Tuning a minibinder against a Pseudomonas helix-turn-helix protein

The binder covers a largely helical surface near the C-terminus of its target, a helix-turn-helix domain-containing protein from Pseudomonas. Hydrophobic side chains lie there among charged and polar ones.

Target sequence: MPKKTLGERLKEERERLGYTQPDFAALVDASKRSQIGWEQGRSSPDASSLEKWIEVGLDALYVLTGNREKTRQVPNKASTSGVESFKPIDVQRLNRIAEMLEAAAKQAGKRWPATQLVAKTAEVYNFLAQEKQLDDSHVDRVLKLVVSH

Starting binder, 93 residues: SLSDEELRLAFYVLLAIPGFRDMSKIYEKREEYKNDPELLIRVMRKLVDKENLSKKYLEDILEFIEDVAKEKGLNSKFVKDMIKLFKEAAKER

Predicted complex (target, then binder):
């Protein structure tokens, strides 16, 4: 069974994360041409590039080795803290925050451009990400305040 | 030091201050604020003074603080200082 190359797996991860080649390269201060060359296997990204991409959710172990099973969260110890810096975004939570902000803005008679809504959603998501138990009523009240200003 | 509930209330209040763009910087200092509640009050005061918040908005934030404090039984000096901060700010408007 032929194995995918590093470049092919890098392309898969870029596409899974939703980036174009120029946008993904820009994350590591590289050109579109560099990204194309990496994905075609003409060269390899350096470790600092992989480190930066890990911050946006790239599975570097998969890109380097082809093995995704090492990224499964299999609790064999009390701690999962070793992988907390690379937690995937909780899309349902993100969508709930965006819906709450959009609803609150509509109620306040405000029209936000899509880019502003995305930015506010990300700020709220990051601020609240450390809370294990959100009190939805308190979050809702605070978001209504934020929009009503 | 602040309890987790007090710190959470404070961070909800900070989120409500609309000129607050650098949420990650405040969160990076959370342990510092937890151990120095007077510093956190000073940070909040500076943010409130910097922003041109309406009397009604300040009163809405104050109502939120008072409601959560009552719900959670929070009666510390820190919570009282936060309430005083927003009461005084609302009067100045």

At the start, binder helix 1 lies against target Phe127 and Val142, while helix 4 runs along target His138, Arg141 and Leu145. All structures and binding changes here are computed, and none is confirmed by measurement. Each candidate mutates the binder and is compared with the best design so far.

Q: Is F64Q predicted to leave the target bound more firmly than the starting design does?

A: No, less firmly, so it is dropped. Phe64, on binder helix 4, rests against target His138, Arg141, Val142 and Leu145. The variant cannot be placed reliably, but polar glutamine is probably a poor substitute for a broad hydrophobic ring.

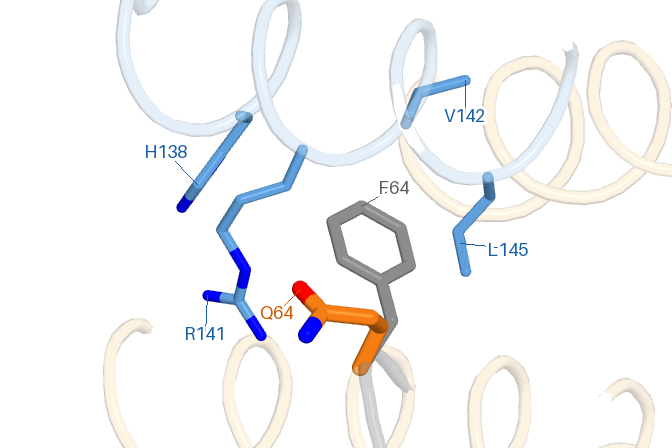
F64Q laid onto the earlier pose, with the old side chain gray, the new one orange, and target His138, Arg141, Val142 and Leu145 blue. Only one of the repeated predictions is pictured each time, with dashes for its possible hydrogen bonds; the text goes by what most predictions agree on, which may be fewer bonds.

Q: Is the D36N variant expected to bind more tightly?

A: No, about as tightly, and Asp36 stays. This binder loop position makes no lasting target contact with or without its charge. Binder Leu53 loses contact with target His149, at no evident cost.

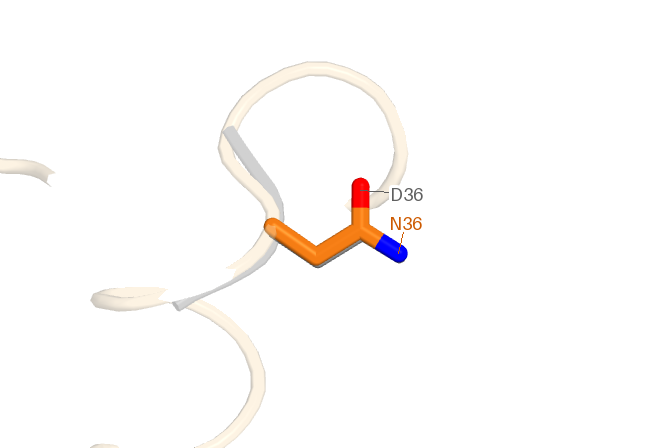
D36N, with the old binder laid onto the new pose and no target residue close enough to draw.

Q: My budget covers only predicted gains in binding. Does R21S/V68P qualify?

A: It doesn't; predicted binding goes down. Binder loop residue Arg21 only grazes target Lys120 and Glu123, while Val68 on helix 4 leans on target His138. No dependable pose emerges. Proline may disrupt the helix, though neither mutation is tested alone.

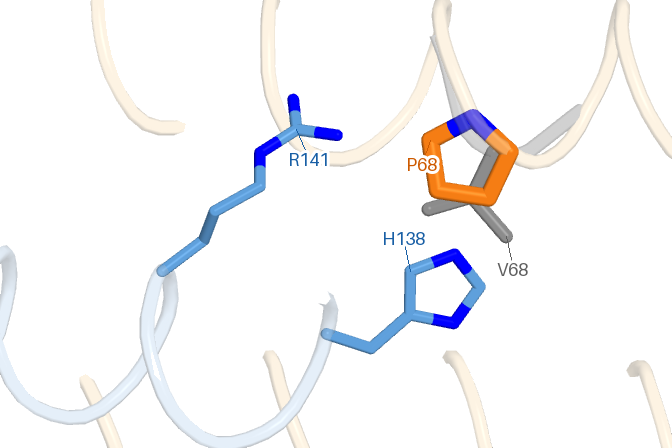
V68P laid onto the earlier pose, beside target His138 and Arg141.

Q: Does Y27R/Y57F favor or disfavor binding?

A: It strongly favors predicted binding, and both mutations carry forward. On binder helix 2, Arg27 only brushes target Gln130, where tyrosine sat snugly. On helix 4, Phe57 still meets target Leu145 and His149 but loses the hydroxyl's hydrogen bond to the Leu145 backbone. Binder Arg30 gains a salt bridge with target Glu131, which may outweigh these losses, although neither mutation can take sole credit.

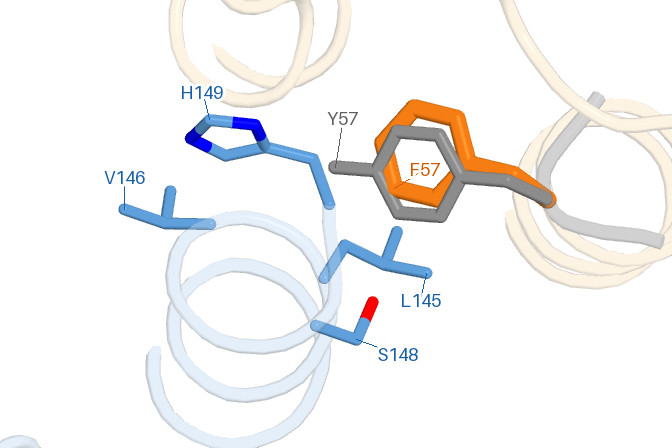
Y57F beside target Leu145, Val146, Ser148 and His149.

Q: Is the R27S/K34R/D60E/E63Y version a better binder than the best design so far?

A: Yes, it is predicted to be better, and all four mutations are kept. Binder Ser27 lightly touches target Asn126, Phe127 and Gln130. On helix 4, Glu60 settles against target Leu145, which the shorter aspartate hardly reached. Binder position 34 stays clear of the target, position 63 still skims target Arg141, and binder Asp67 stops packing against that arginine. Glutamate's reach may help, but its share is unknown.

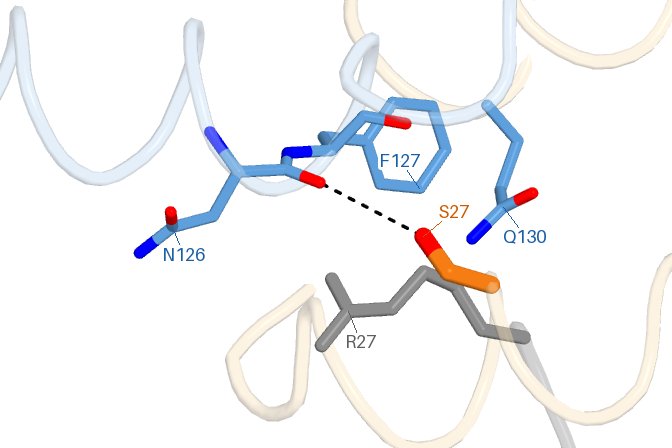
R27S beside target Asn126, Phe127 and Gln130.

Q: I'm curious: does F11K/A16F/F20M/V68M hold the target more firmly?

A: No, far less firmly in the prediction, so it is discarded. Binder Phe11 and Phe20 lie against target Phe127, Ala16 against target Leu145, and Val68 against target His138. The variant has no trustworthy pose. Plausibly, it suffers from losing aromatic partners for Phe127 or from crowding where alanine fitted.

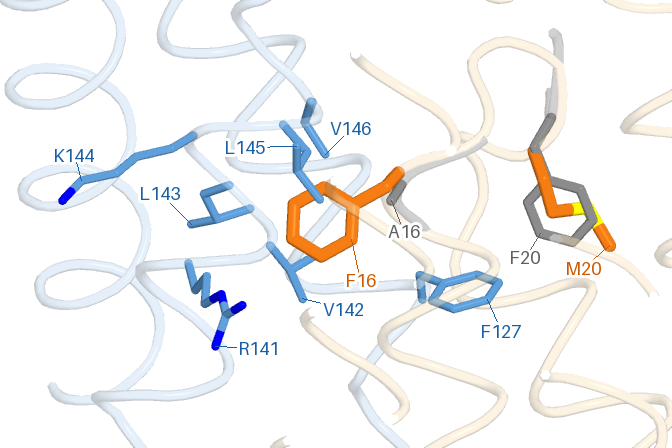
A16F/F20M laid onto the earlier pose, near target Phe127, Val142, Leu145 and Val146.

Q: Does the L14I/L39K variant bind more tightly?

A: Yes, far more tightly as modelled, and it becomes the best design so far. On binder helix 1, Ile14 meets target Phe127 as leucine did, while position 39 on helix 3 remains off the interface. Elsewhere, binder Tyr12 gains a hydrogen bond to target Asp135, and the Ser27 backbone gains one to target Gln130. Binder Glu5 replaces Glu71 as a like charge near Asp135. The binder may sit differently, since contacts at the mutated sites don't explain the gain.

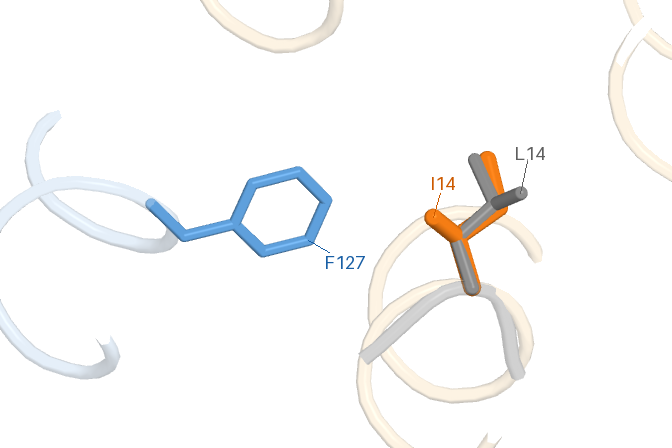
L14I beside target Phe127.

Q: If only improved binding earns a place, does P18K qualify?

A: It qualifies; predicted binding goes up, and Lys18 is kept. Proline on binder helix 1 touched target His149. Lysine instead forms a salt bridge with target Glu123 and lies against Phe127, so its charged tip and long stem seem well suited here. Binder Arg8 also gains contact with target Gln133 and a salt bridge with Asp135, and binder Phe20 reaches target Leu101.

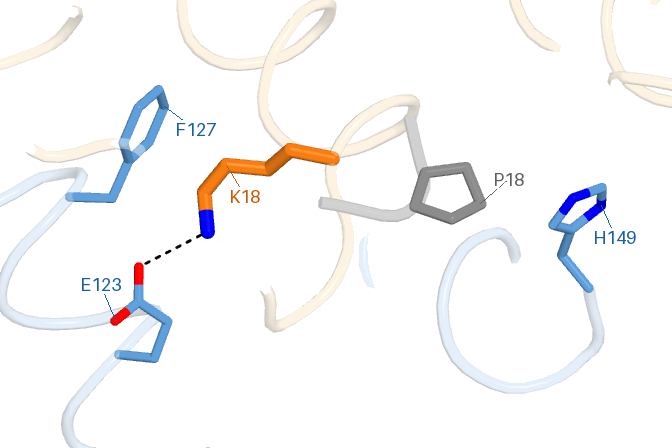
P18K with target Glu123, Phe127 and His149.

Q: Does K18S/D22T help or hinder binding?

A: It greatly hinders predicted binding and is rejected. Binder Ser18 loses both target Glu123 and Phe127. In the binder loop, Thr22 removes a negative charge near Glu123, but any relief apparently falls short. Binder Arg8 also lets go of target Gln133.

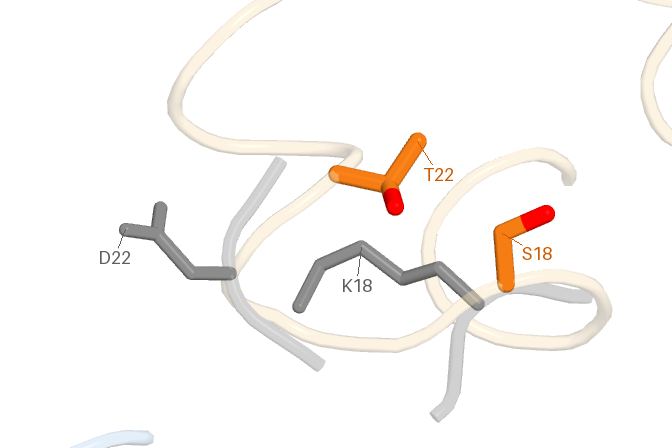
K18S/D22T, with the old binder laid onto the new pose and no target residue near enough to show.

Q: Could you check whether Y12F makes a better binder?

A: It makes a far poorer one by prediction, so tyrosine stays. Tyr12 on binder helix 1 hydrogen-bonds to target Asp135, including its backbone. Phenylalanine still fits against target Leu128, His138 and Val139 but lacks the hydroxyl for those bonds, and binder Arg8 loses its salt bridge with Asp135. The hydroxyl seems to anchor this region.

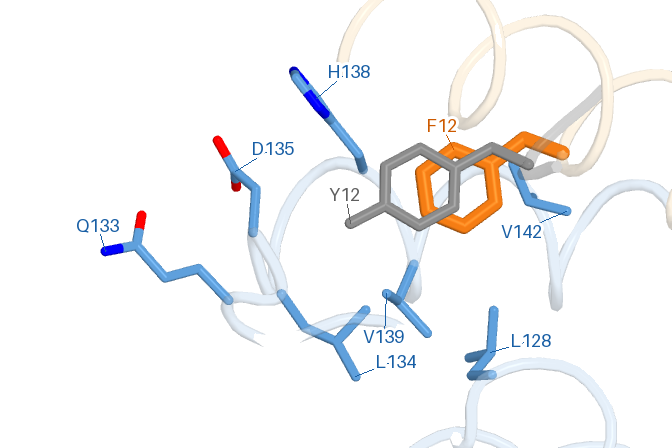
Y12F among target Leu128, Asp135, His138, Val139 and Val142.

Q: Would L15I/N52I/F64M/E71M leave the target bound more firmly?

A: No, much less firmly as computed, and none is kept. Binder Ile15 retains target Phe127 and Val142 but loses Val124 and Leu128. Binder Met64 trades target His138 and Val142 for Leu145, Met71 loses glutamate's hydrogen bond to target His138, and Ile52 merely brushes target His149. Thinner coverage by both helices may be responsible.

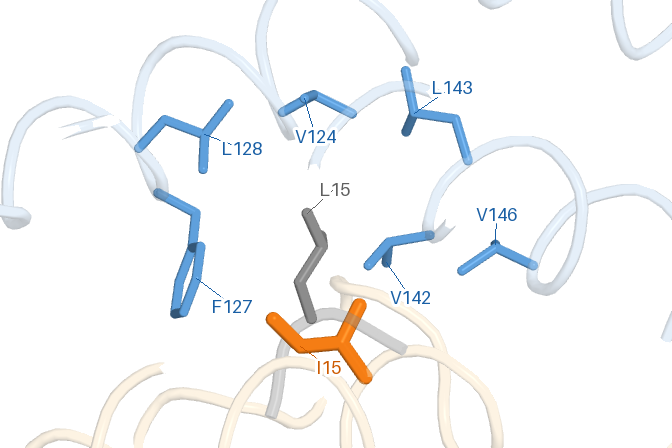
L15I among target Val124, Phe127, Leu128 and Val142.

Q: Does M23H/F57T bind more tightly than the best design so far?

A: No, about as tightly in the model, so it is not adopted. In the binder loop, His23 only skims target Glu123 and Phe127, whereas methionine rested on Phe127. Binder Thr57 loses target Leu145 but adds a hydrogen bond to His149. Gains and losses may cancel.

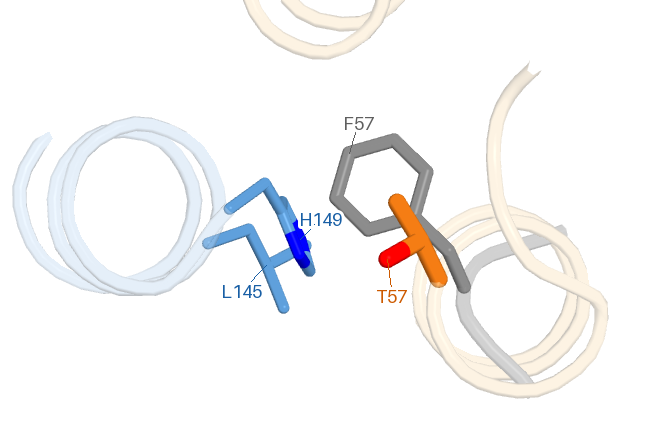
F57T beside target Leu145 and His149.

Q: On a budget reserved for stronger binders, does F64I qualify?

A: It doesn't; predicted binding falls. Binder Ile64 keeps target Arg141 and Val142 but misses His138, and binder Lys18 loses its salt bridge with target Glu123. Together with the glutamine result, this suggests that the ring's reach matters as well as its hydrophobicity.

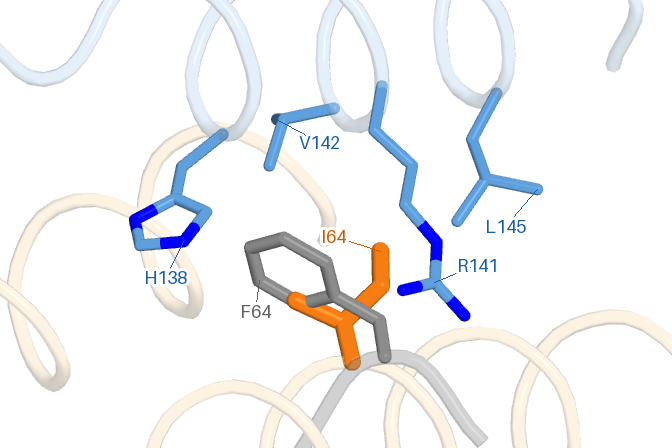
F64I with target His138, Arg141, Val142 and Leu145.

Q: Is R30K favorable or unfavorable for binding?

A: It is predicted to be very unfavorable, so arginine stays. On binder helix 2, lysine preserves the salt bridge with target Glu131 but loses Gln130, and binder Arg8 comes away from target Gln133. Charge alone appears insufficient, perhaps because arginine's flat end also supplies packing.

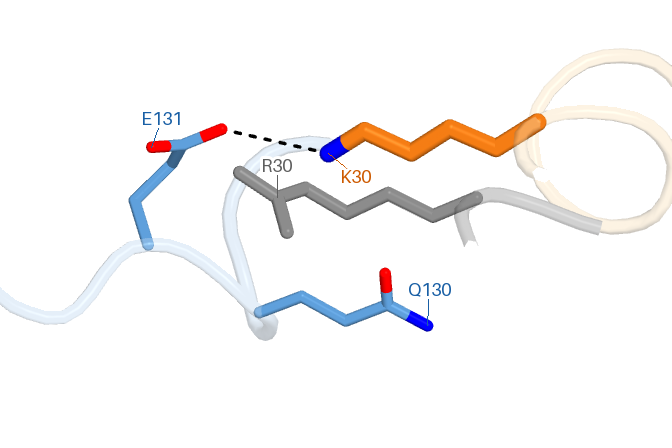
R30K beside target Gln130 and Glu131.

Q: Is the A16V/F20Y/E60P/Y63I version a better binder?

A: No, it is predicted to be much poorer and is set aside. Binder Val16 presses against target Val142, Leu145 and Val146, where alanine made only light contact, and binder Tyr20 adds target Glu123. Binder Ile63 still grazes target Arg141, while Pro60 nearly loses target Leu145. Proline may distort helix 4 enough to outweigh the added contacts, though its effect is not isolated.

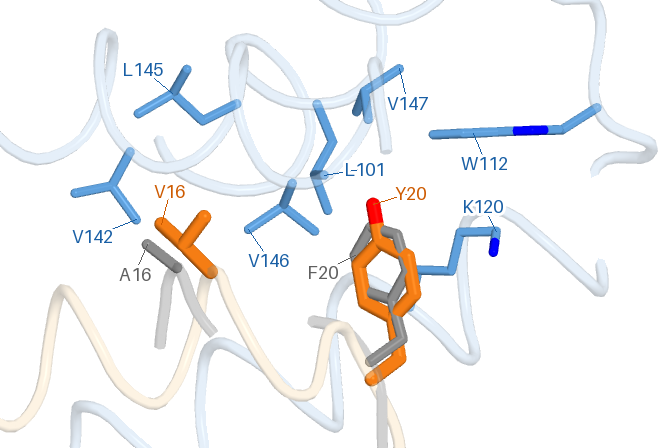
A16V/F20Y with target Leu101, Lys120, Val142, Leu145 and Val146.

The best design overall is the P18K candidate, predicted to bind far better than the start, with a confidently modelled interface. In all, it carries L14I/P18K/Y27S/K34R/L39K/Y57F/D60E/E63Y.

Final sequence: SLSDEELRLAFYVILAIKGFRDMSKISEKREEYRNDPEKLIRVMRKLVDKENLSKKFLEEILYFIEDVAKEKGLNSKFVKDMIKLFKEAAKER

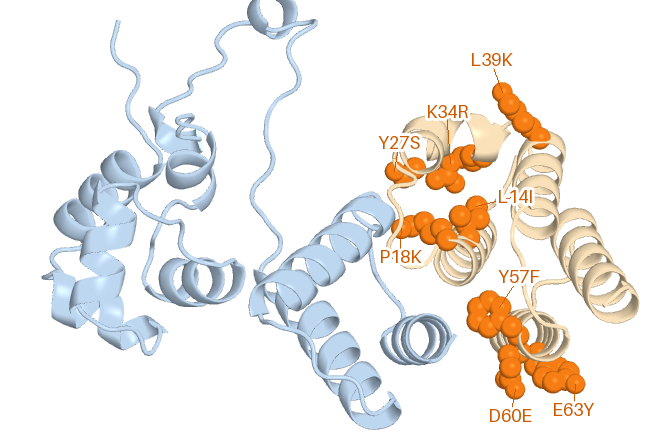
The final complex, with the target pale blue, the binder pale orange, and side chains that differ from the start as orange spheres.

For this target, the predictions favor a hydrophobic center. Binder Phe11, Ile14, Leu15 and Met23 gather around target Phe127, binder Phe20 covers target Leu101 and Val124, and an aromatic ring at binder position 64 spans target His138, Arg141 and Val142. Around that center they favor specific polar partners: tyrosine at 12 for target Asp135, lysine at 18 for target Glu123, and arginines at 8 and 30 for target Glu131.

Binder positions 36 and 57 appear more tolerant. The predictions argue against removing the Tyr12 hydroxyl, replacing Arg30 with lysine or giving up the Phe64 ring. Less certainly, since these mutations come in groups, they also discourage shortening Lys18 or putting proline in helix 4.